The starting design is an antibody Fv directed at bacterial holo-[acyl-carrier-protein] synthase. All structures and outcomes here come from computation, not from measured affinities.

Target: MVVGVGIDICENDRISEMLGKYKERFLNRVFTPEEVSYCLKKKDPIPHLAARFAVKEAFIKALGMRRDLTISYRDVGLKGSEGKKDIHVTGKLAEMLETKTVSSVHFSISHARDYSNACVILERG

Starting design: VH: QVQLQESGPGLVQPSQSLSITCTVSGFSSTFYEVHWVRQSPGKGLEWLGVIAFFDLDLYNAAFISRLSISKDNSKSQVFFKMNSLQTNDTAIYFCVRREFSKKYTHYWGQGTLVTVSA VL: DVLMTQTPLSLPVSLGDQASISCRSSQTLLYSFGYIFIEWYLQKPGQSPKLLIYKASKRASGVPDRFSGSGSGTDFTLKISRVEAADLGVYYCFQQGPDSDTFGGGTKLEIK

Here is the predicted structure of the unmutated complex.
């Protein structure tokens, strides 16, 4: 049973502007160390970072949550390698999944020159 | 429609603290900064500090010892607090939301006049 | 902090003239990915400042094409090809950096 759906589109230039201005202070506050390590190995890390940001936003939307101070963007992120990525959830967001009795989290990402997007589906049962 | 409104005390005595609340409504974008800027006679525009959506706060070096900026996302508010005011802190104080989008839009509040006098 | 020196302080013009306003930074403004975070604002009496130019050379929405921005390194310029009455007011440049942002001192564009 689907209990939540979220989608997000992220402009790649938003990520590059933040990284250009704030550098690692932006990276380390928004992305997990594993996400940073994975993305920075790419020839062009920006679309990969943008896609991961879109996952975080799509996940939050799928939960039906408003963004607030108790949520860190690092509490949801992608983990694993090319072709076998999973969403890893910790902290307050993990508690929300338990409260909603979510048993499966599905996602897909895509990116192009200017945009990256993500879809997240939450299932129960 | 994005709107910003500053709410502050108007009149403050020397050595007291100033608190201003910026209420922000109508946003759909998550990539933003909220800046604080003041304008006094003879000095023009003066940048005071910023808070980014990922909670990094930065300050003008001349103010860092007495200024703090914070936010409460659940209330869509950004808070400005400055200690130890002097008469030369009399100014119009603005909150400014900047968005990092293809339109590169930013929004200014109307400003709130703060007068520091005995 | 980066200092922004803006010249001239006052720029008297006749309507229809070309106007040029300069802003110089105390440091080379270097950003990853080739960004130059320089903005230009116009403030008319009794109004909040309005963005004209961002990223040194890009016009904000609704800004006429008679406004153009250019520059790199330490030297940045705003040009107005044909000054109209609506263009009168005080112009500010604004740099954004990793640790702090800075306004220039302002340039008053006024009728001769």
């Amino acid at each position: 049973m689907v209990v939540g759906v979220g989608i997000d589109i992220c402009e790649n230039d938003r990520i590059s502007e933040m990284l250009g201005k704030y550098k690692e202070r932006f990276l380390n506050r928004v992305f997990t160390p594993e996400e940073v390590s994975y993305c920075l190995k790419k020839k062009d890390p920006i679309p990969h970072l943008a896609a991961r940001f879109a996952v975080k936003e799509a996940f939050i939307k799928a939960l039906g949550m408003r963004r607030d101070l108790t949520i860190s963007y690092r509490d949801v992120g992608l983990k694993g390698s090319e072709g076998k990525k999973d969403i890893h959830v910790t902290g307050k967001l993990a508690e929300m999944l338990e409260t909603k009795t979510v048993s499966s989290v599905h996602f897909s990402i895509s990116h192009a020159r200017d945009y990256s997007n993500a879809c997240v589906i939450l299932e129960r049962g | 429609q994005v709107q910003l409104q500053e709410s502050g005390p108007g009149l403050v005595q020397p050595s007291q603290s100033l608190s201003i609340t910026c209420t922000v409504s109508g946003f759909s974008s998550t990539f933003y900064e909220v800046h604080w800027v003041r304008q006094s006679p003879g000095k023009g525009l003066e940048w005071l500090g910023v808070i980014a959506f990922f909670d990094l706060d930065l300050y003008n070096a001349a103010f860092i010892s007495r200024l703090s900026i914070s936010k409460d996302n659940s209330k869509s508010q950004v808070f400005f607090k400055m200690n130890s005011l002097q008469t030369n802190d009399t100014a119009i104080y603005f909150c400014v939301r900047r968005e990092f989008s293809k339109k590169y839009t930013h929004y200014w509040g109307q400003g709130t006049l703060v007068t520091v006098s005995a | 902090d980066v200092l922004m020196t803006q010249t001239p302080l006052s720029l008297p013009v006749s309507l229809g003239d070309q106007a040029s306003i300069s802003c110089r930074s105390s440091q080379t403004l270097l950003y990853s990915f080739g960004y130059i975070f320089i903005e230009w604002y116009l403030q008319k009496p009794g109004q909040s400042p309005k963005l004209l130019i961002y990223k040194a050379s890009k016009r904000a929405s609704g800004v006429p094409d008679r406004f153009s921005g250019s520059g790199s390194g330490t030297d940045f310029t705003l040009k107005i090809s044909r000054v109209e009455a609506a263009d009168l007011g005080v112009y500010y440049c604004f740099q954004q950096g990793p640790d702090s942002d800075t306004f220039g001192g302002g340039t008053k564009l006024e009728i001769k």

Numbering is sequential along each chain, and residues without a VH or VL label belong to the target. The Fv sits on the helical stretch from Arg14 to Val30. VH Phe31 and VH Phe54 cover hydrophobic patches, while VH Glu33 and VL Lys55 form salt bridges with Lys21 and Glu17, respectively.

## Candidate 1

VH L56P replaces a leucine lying against Tyr22 and Arg25, and VL F37L replaces a ring contacting Glu17. The variant is predicted to associate far less readily than the starting design, which remains the running best. No reliable pose emerges. Proline may distort CDR-H2, but the two mutations cannot be separated.

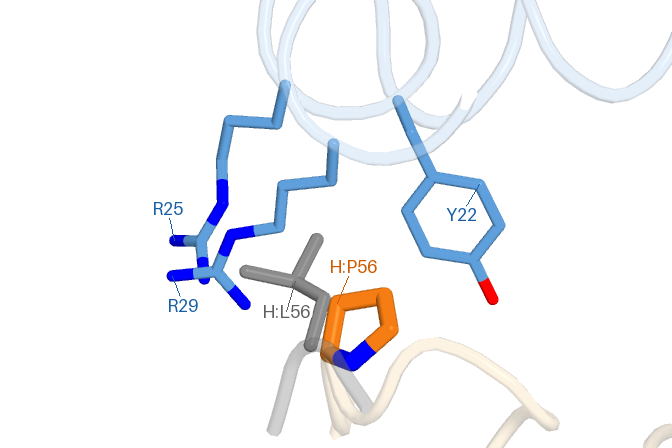
VH L56P near Tyr22, Arg25 and Arg29, with the old side chain gray, the new one orange and target residues blue. Dashes in these pictures mark polar contacts in a single prediction; the text follows the consensus of the predictions, so the two can differ.

## Candidate 2

VH D57E and VH E99R change residues without steady contacts, while VH L58F changes a neighbor of Tyr22. Computed binding is weaker. VH Phe58 adds Arg25 and VH Glu57 grazes Arg29, but the pose shifts and VH Phe31 loses Cys10, Ile15 and Met18. That hydrophobic loss probably outweighs the gains.

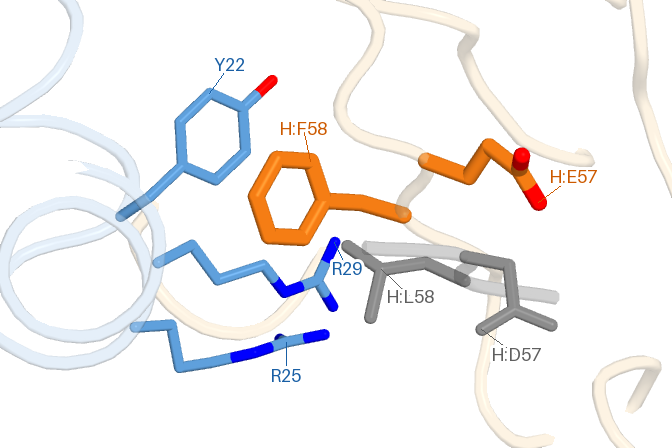
VH L58F and D57E beside Tyr22, Arg25 and Arg29.

## Candidate 3

VH S101G removes a side chain that brushes Glu11 and Arg14. VL F33L shrinks one resting on Ser16, Leu19 and Ile46. Predicted binding improves, and this becomes the running best. VH Gly101 makes a backbone hydrogen bond to Glu17, perhaps helped by glycine's flexibility. VL Leu33 keeps Ser16 and Leu19, so the Ile46 contact appears dispensable.

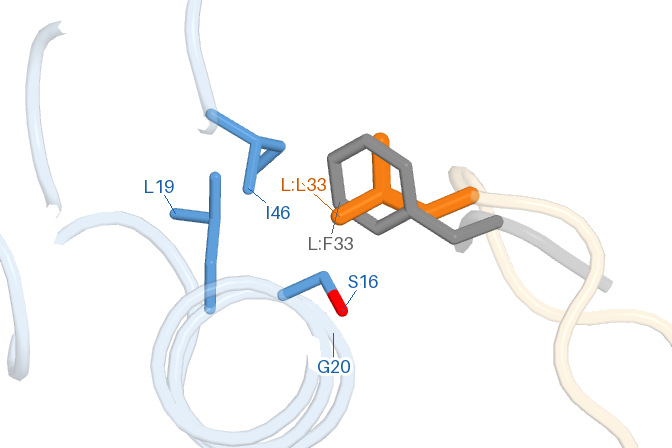
VL F33L among Ser16, Leu19, Gly20 and Ile46.

## Candidate 4

VH F31D replaces the ring contacting Cys10, Arg14, Ile15, Met18 and Phe53. VH E99R reverses a charge near Arg14, and VH F100L replaces a ring against Arg14, Glu17 and Met18. The predicted effect is unfavorable. VH Asp31 only grazes Arg14, and VH Leu100 keeps just Glu17. VH Arg99 pairs with Glu11 but lies near the like-charged Arg14. Lost nonpolar burial is the likely cost.

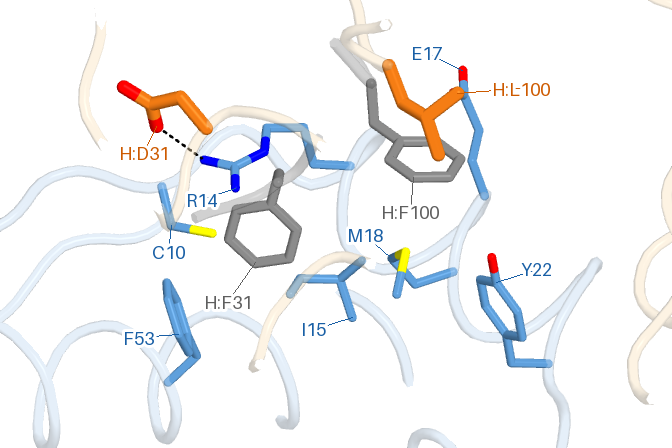
VH F31D and F100L with Cys10, Arg14, Ile15, Glu17, Met18 and Phe53.

## Candidate 5

VH T30I changes a residue touching Arg67. VH F54M changes one against Met18, Phe26, Val30, Phe53 and Tyr73. This variant is expected to bind about as tightly as the running best and is not kept. VH Ile30 meets Phe53, while VH Met54 retains Tyr73 and a backbone hydrogen bond to Arg29. Gains and losses may cancel.

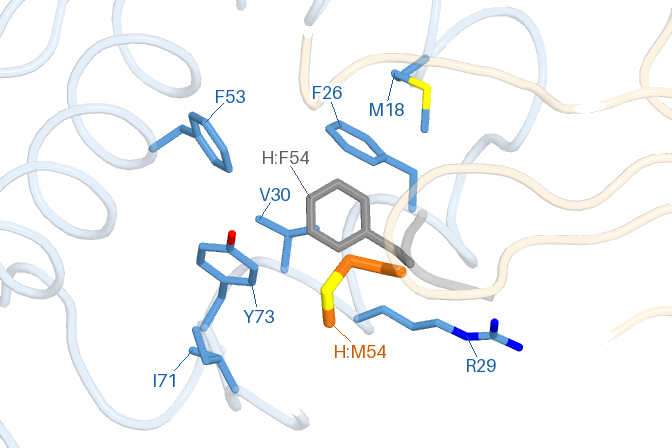
VH F54M near Met18, Phe26, Arg29, Val30, Phe53 and Tyr73.

## Candidate 6

VH K103R alters a residue without steady contacts, and VL K55R alters the salt-bridge partner of Glu17. The variant is predicted to associate about as readily as the running best, which stands. VL Arg55 bridges both Asp13 and Glu17, while VL Leu33 loses Leu19. Either cation seems to suit this acidic patch.

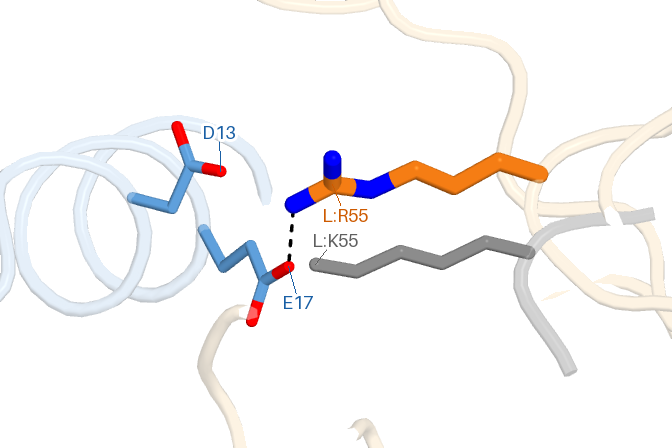
VL K55R beside Asp13 and Glu17.

## Candidate 7

VH D57E lengthens an aspartate that now has a salt bridge and a backbone hydrogen bond to Arg25. VH L58F changes the Tyr22 neighbor, and VH F100L the ring against Arg14, Glu17 and Met18. Modelled binding is weaker. VH Glu57 loses Arg25, and VH Leu100 keeps its backbone bond to Arg14 but no longer packs there. VH Phe58 reaches Arg25, apparently without compensating.

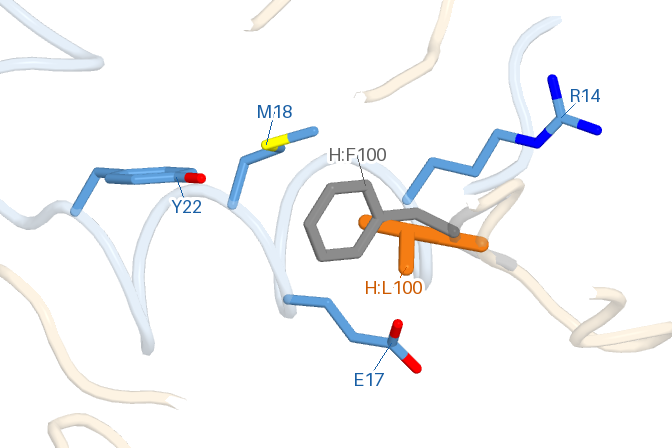
VH F100L with Arg14, Glu17, Met18 and Tyr22.

## Candidate 8

VH A52L, D55G and E99R change residues in slight contact with Tyr22, Arg29 and Arg14, respectively. Predicted binding improves, and all three are carried forward. VH Leu52 packs against Tyr22, and the VH Gly55 backbone bonds to Arg29. At Lys21, VL Gln96 gains a hydrogen bond as VL Asp101 loses its salt bridge. VH Arg99 sits near the like-charged Arg14, so the closer CDR-H2 fit is the more plausible source of the gain.

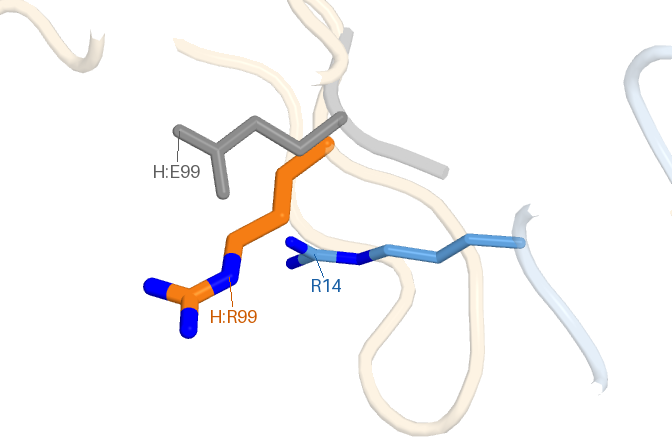
VH E99R next to Arg14.

## Candidate 9

VH F53Y adds a hydroxyl to a ring now nestled against Met18, Phe53 and Tyr73. VH L58F enlarges a residue skimming Tyr22 and Arg25. The predicted effect is strongly unfavorable. VH Phe58 packs against both neighbors, but VH Tyr53 only brushes Arg67 and Tyr73. The largely nonpolar site may not accommodate a hydroxyl.

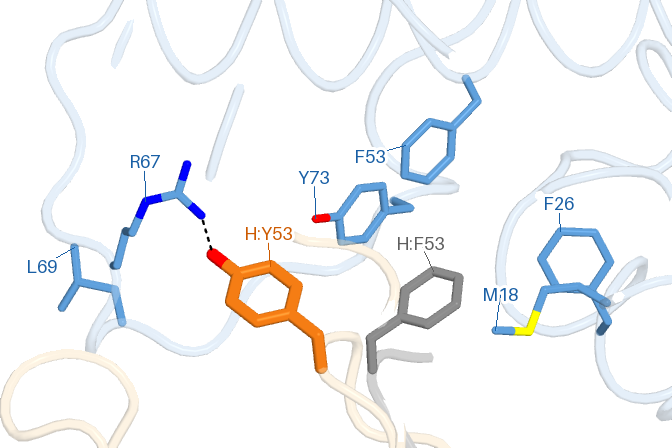
VH F53Y near Met18, Phe26, Phe53, Arg67 and Tyr73.

## Candidate 10

VH F53L replaces that same ring, and VH F54Y alters one contacting Met18, Tyr22, Phe26, Arg29 and Val30. VH K102R changes a lysine engaging Glu11, Asp114 and Tyr115. This variant may well bind far less tightly than the running best. VH Leu53 has no steady contact, and VH Tyr54 makes only a backbone bond to Arg29. VH Arg102 holds Glu11 and Tyr115 but loses the Asp114 salt bridge. Vacating the hydrophobic patch probably matters most.

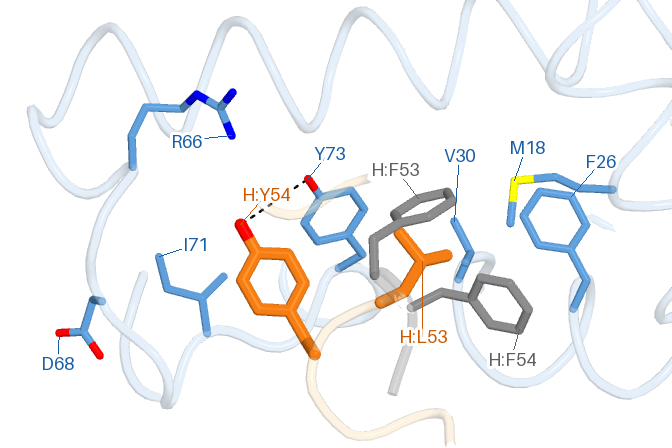
VH F54Y and F53L near Met18, Phe26, Val30 and Tyr73, with the old binder laid onto the new pose.

## Candidate 11

VH F54M replaces the ring on the Phe26 and Val30 patch, and VL G97R replaces a glycine barely reaching Lys21 and Tyr22. The variant is predicted to associate more readily and becomes the running best. VH Met54 covers Met18, Phe26, Arg29, Val30 and Tyr73, while VH Glu33, Leu58 and Phe100 gain packing against Tyr22. VL Arg97 has no steady contact. Flexible methionine may fit well here, but the neutral result of candidate 5 suggests that context matters.

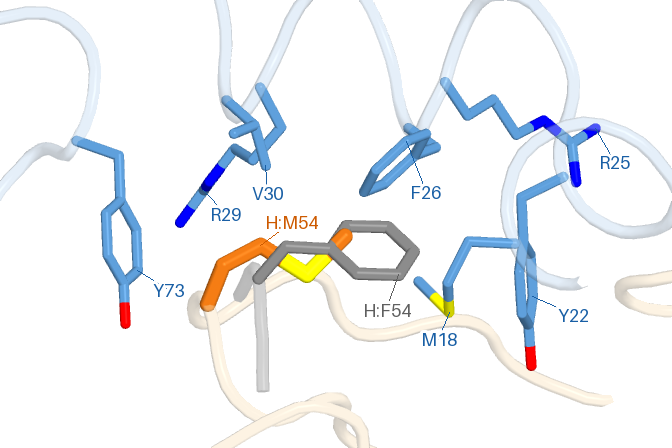
VH F54M among Met18, Tyr22, Phe26, Arg29, Val30 and Tyr73.

## Candidate 12

VH F31D puts a charge in place of the ring against Cys10, Arg14, Ile15, Met18 and Phe53. VL I38L changes a residue without steady contacts. Computed binding is far weaker. VH Asp31 retains only Arg14, VH Met54 loses Met18, and VH Phe100 loses its backbone bond to Arg14. VL Leu38 stays off the target, pointing to the lost ring as the likely cause.

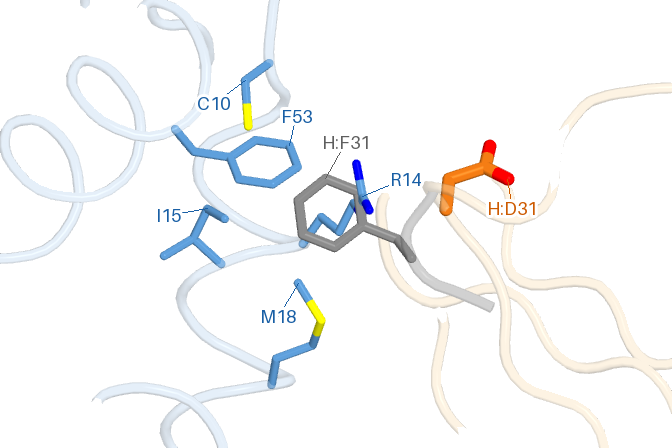
VH F31D with Cys10, Arg14, Ile15, Met18 and Phe53.

## Candidate 13

VH L52V shortens a Tyr22 contact, VH F100I replaces a ring spanning Glu17, Met18, Lys21 and Tyr22, and VL P98I replaces a proline against Lys21 and Tyr22. Predicted binding deteriorates sharply. VH Val52 keeps Tyr22 and adds Met18, but VH Ile100 loses Lys21 and Tyr22, and VL Ile98 loses Lys21. Thinner coverage of the helix may be responsible, although no mutation is isolated.

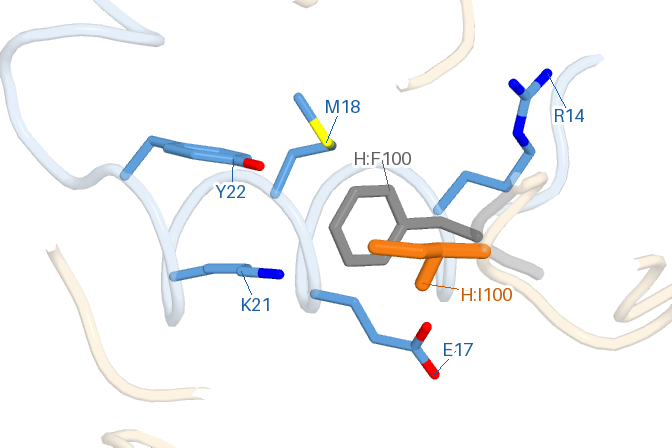
VH F100I beside Arg14, Glu17, Met18, Lys21 and Tyr22.

## Candidate 14

VH F31N puts a small amide at the Ile15 and Met18 patch, and VL Q96W replaces a hydrogen-bond partner of Lys21. The predicted effect is strongly unfavorable. VH Asn31 makes only a backbone bond to Arg14. VL Trp96 lies against Lys21, whose salt bridge passes from VH Glu33 to VL Asp101. Like aspartate, asparagine seems too small and polar for this patch.

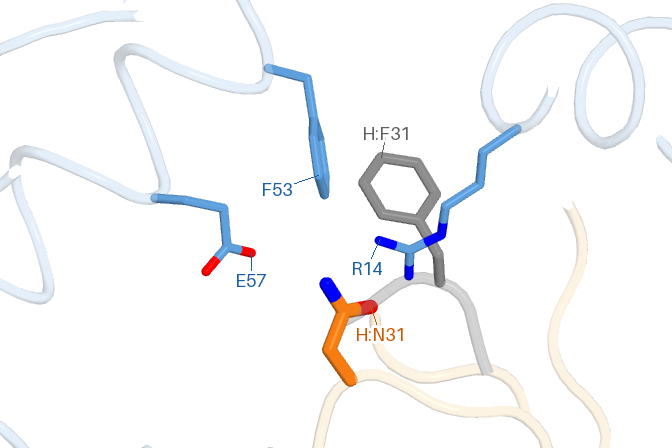
VH F31N near Arg14, Phe53 and Glu57, with the old binder laid onto the new pose.

## Final design and target preferences

Candidate 11 is the overall best, with a confidently modelled interface and far better predicted binding than the start. It carries VH A52L, F54M, D55G, E99R and S101G, plus VL F33L and G97R.

Final design: VH: QVQLQESGPGLVQPSQSLSITCTVSGFSSTFYEVHWVRQSPGKGLEWLGVILFMGLDLYNAAFISRLSISKDNSKSQVFFKMNSLQTNDTAIYFCVRRRFGKKYTHYWGQGTLVTVSA VL: DVLMTQTPLSLPVSLGDQASISCRSSQTLLYSLGYIFIEWYLQKPGQSPKLLIYKASKRASGVPDRFSGSGSGTDFTLKISRVEAADLGVYYCFQQRPDSDTFGGGTKLEIK

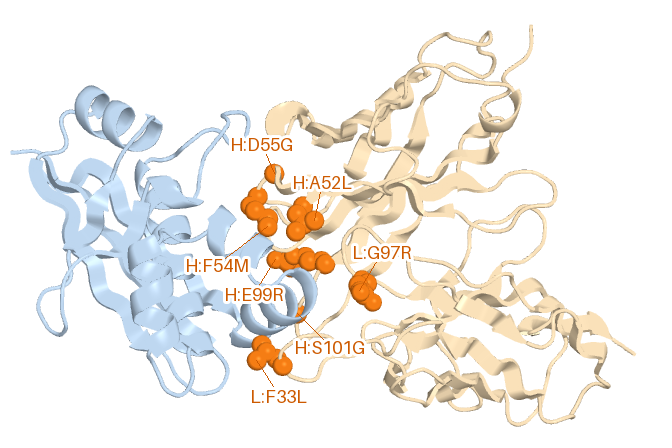
The final complex, with the target pale blue, the binder pale orange and side chains that differ from the start as orange spheres.

The predictions favor nonpolar coverage of the surface around Met18. That means phenylalanine at VH 31, 53 and 100, methionine or phenylalanine at VH 54, and leucine at VH 52 against Tyr22. Glycine at VH 55 and 101 accompanies gains, possibly by letting the backbone approach the target. Around this core, the favored design sets VH Glu33 and VL Gln96 against Lys21, a cation at VL 55 against Glu17, and VH Lys102 beside Glu11 and Asp13.

Because mutations come in groups, individual assignments remain inferences. The predictions disfavor variants with small polar residues at VH 31, tyrosine at VH 53 or 54, branched aliphatic residues at VH 53 or 100, proline at VH 56, or phenylalanine at VH 58. Added peripheral contacts do not appear to repay lost hydrophobic packing.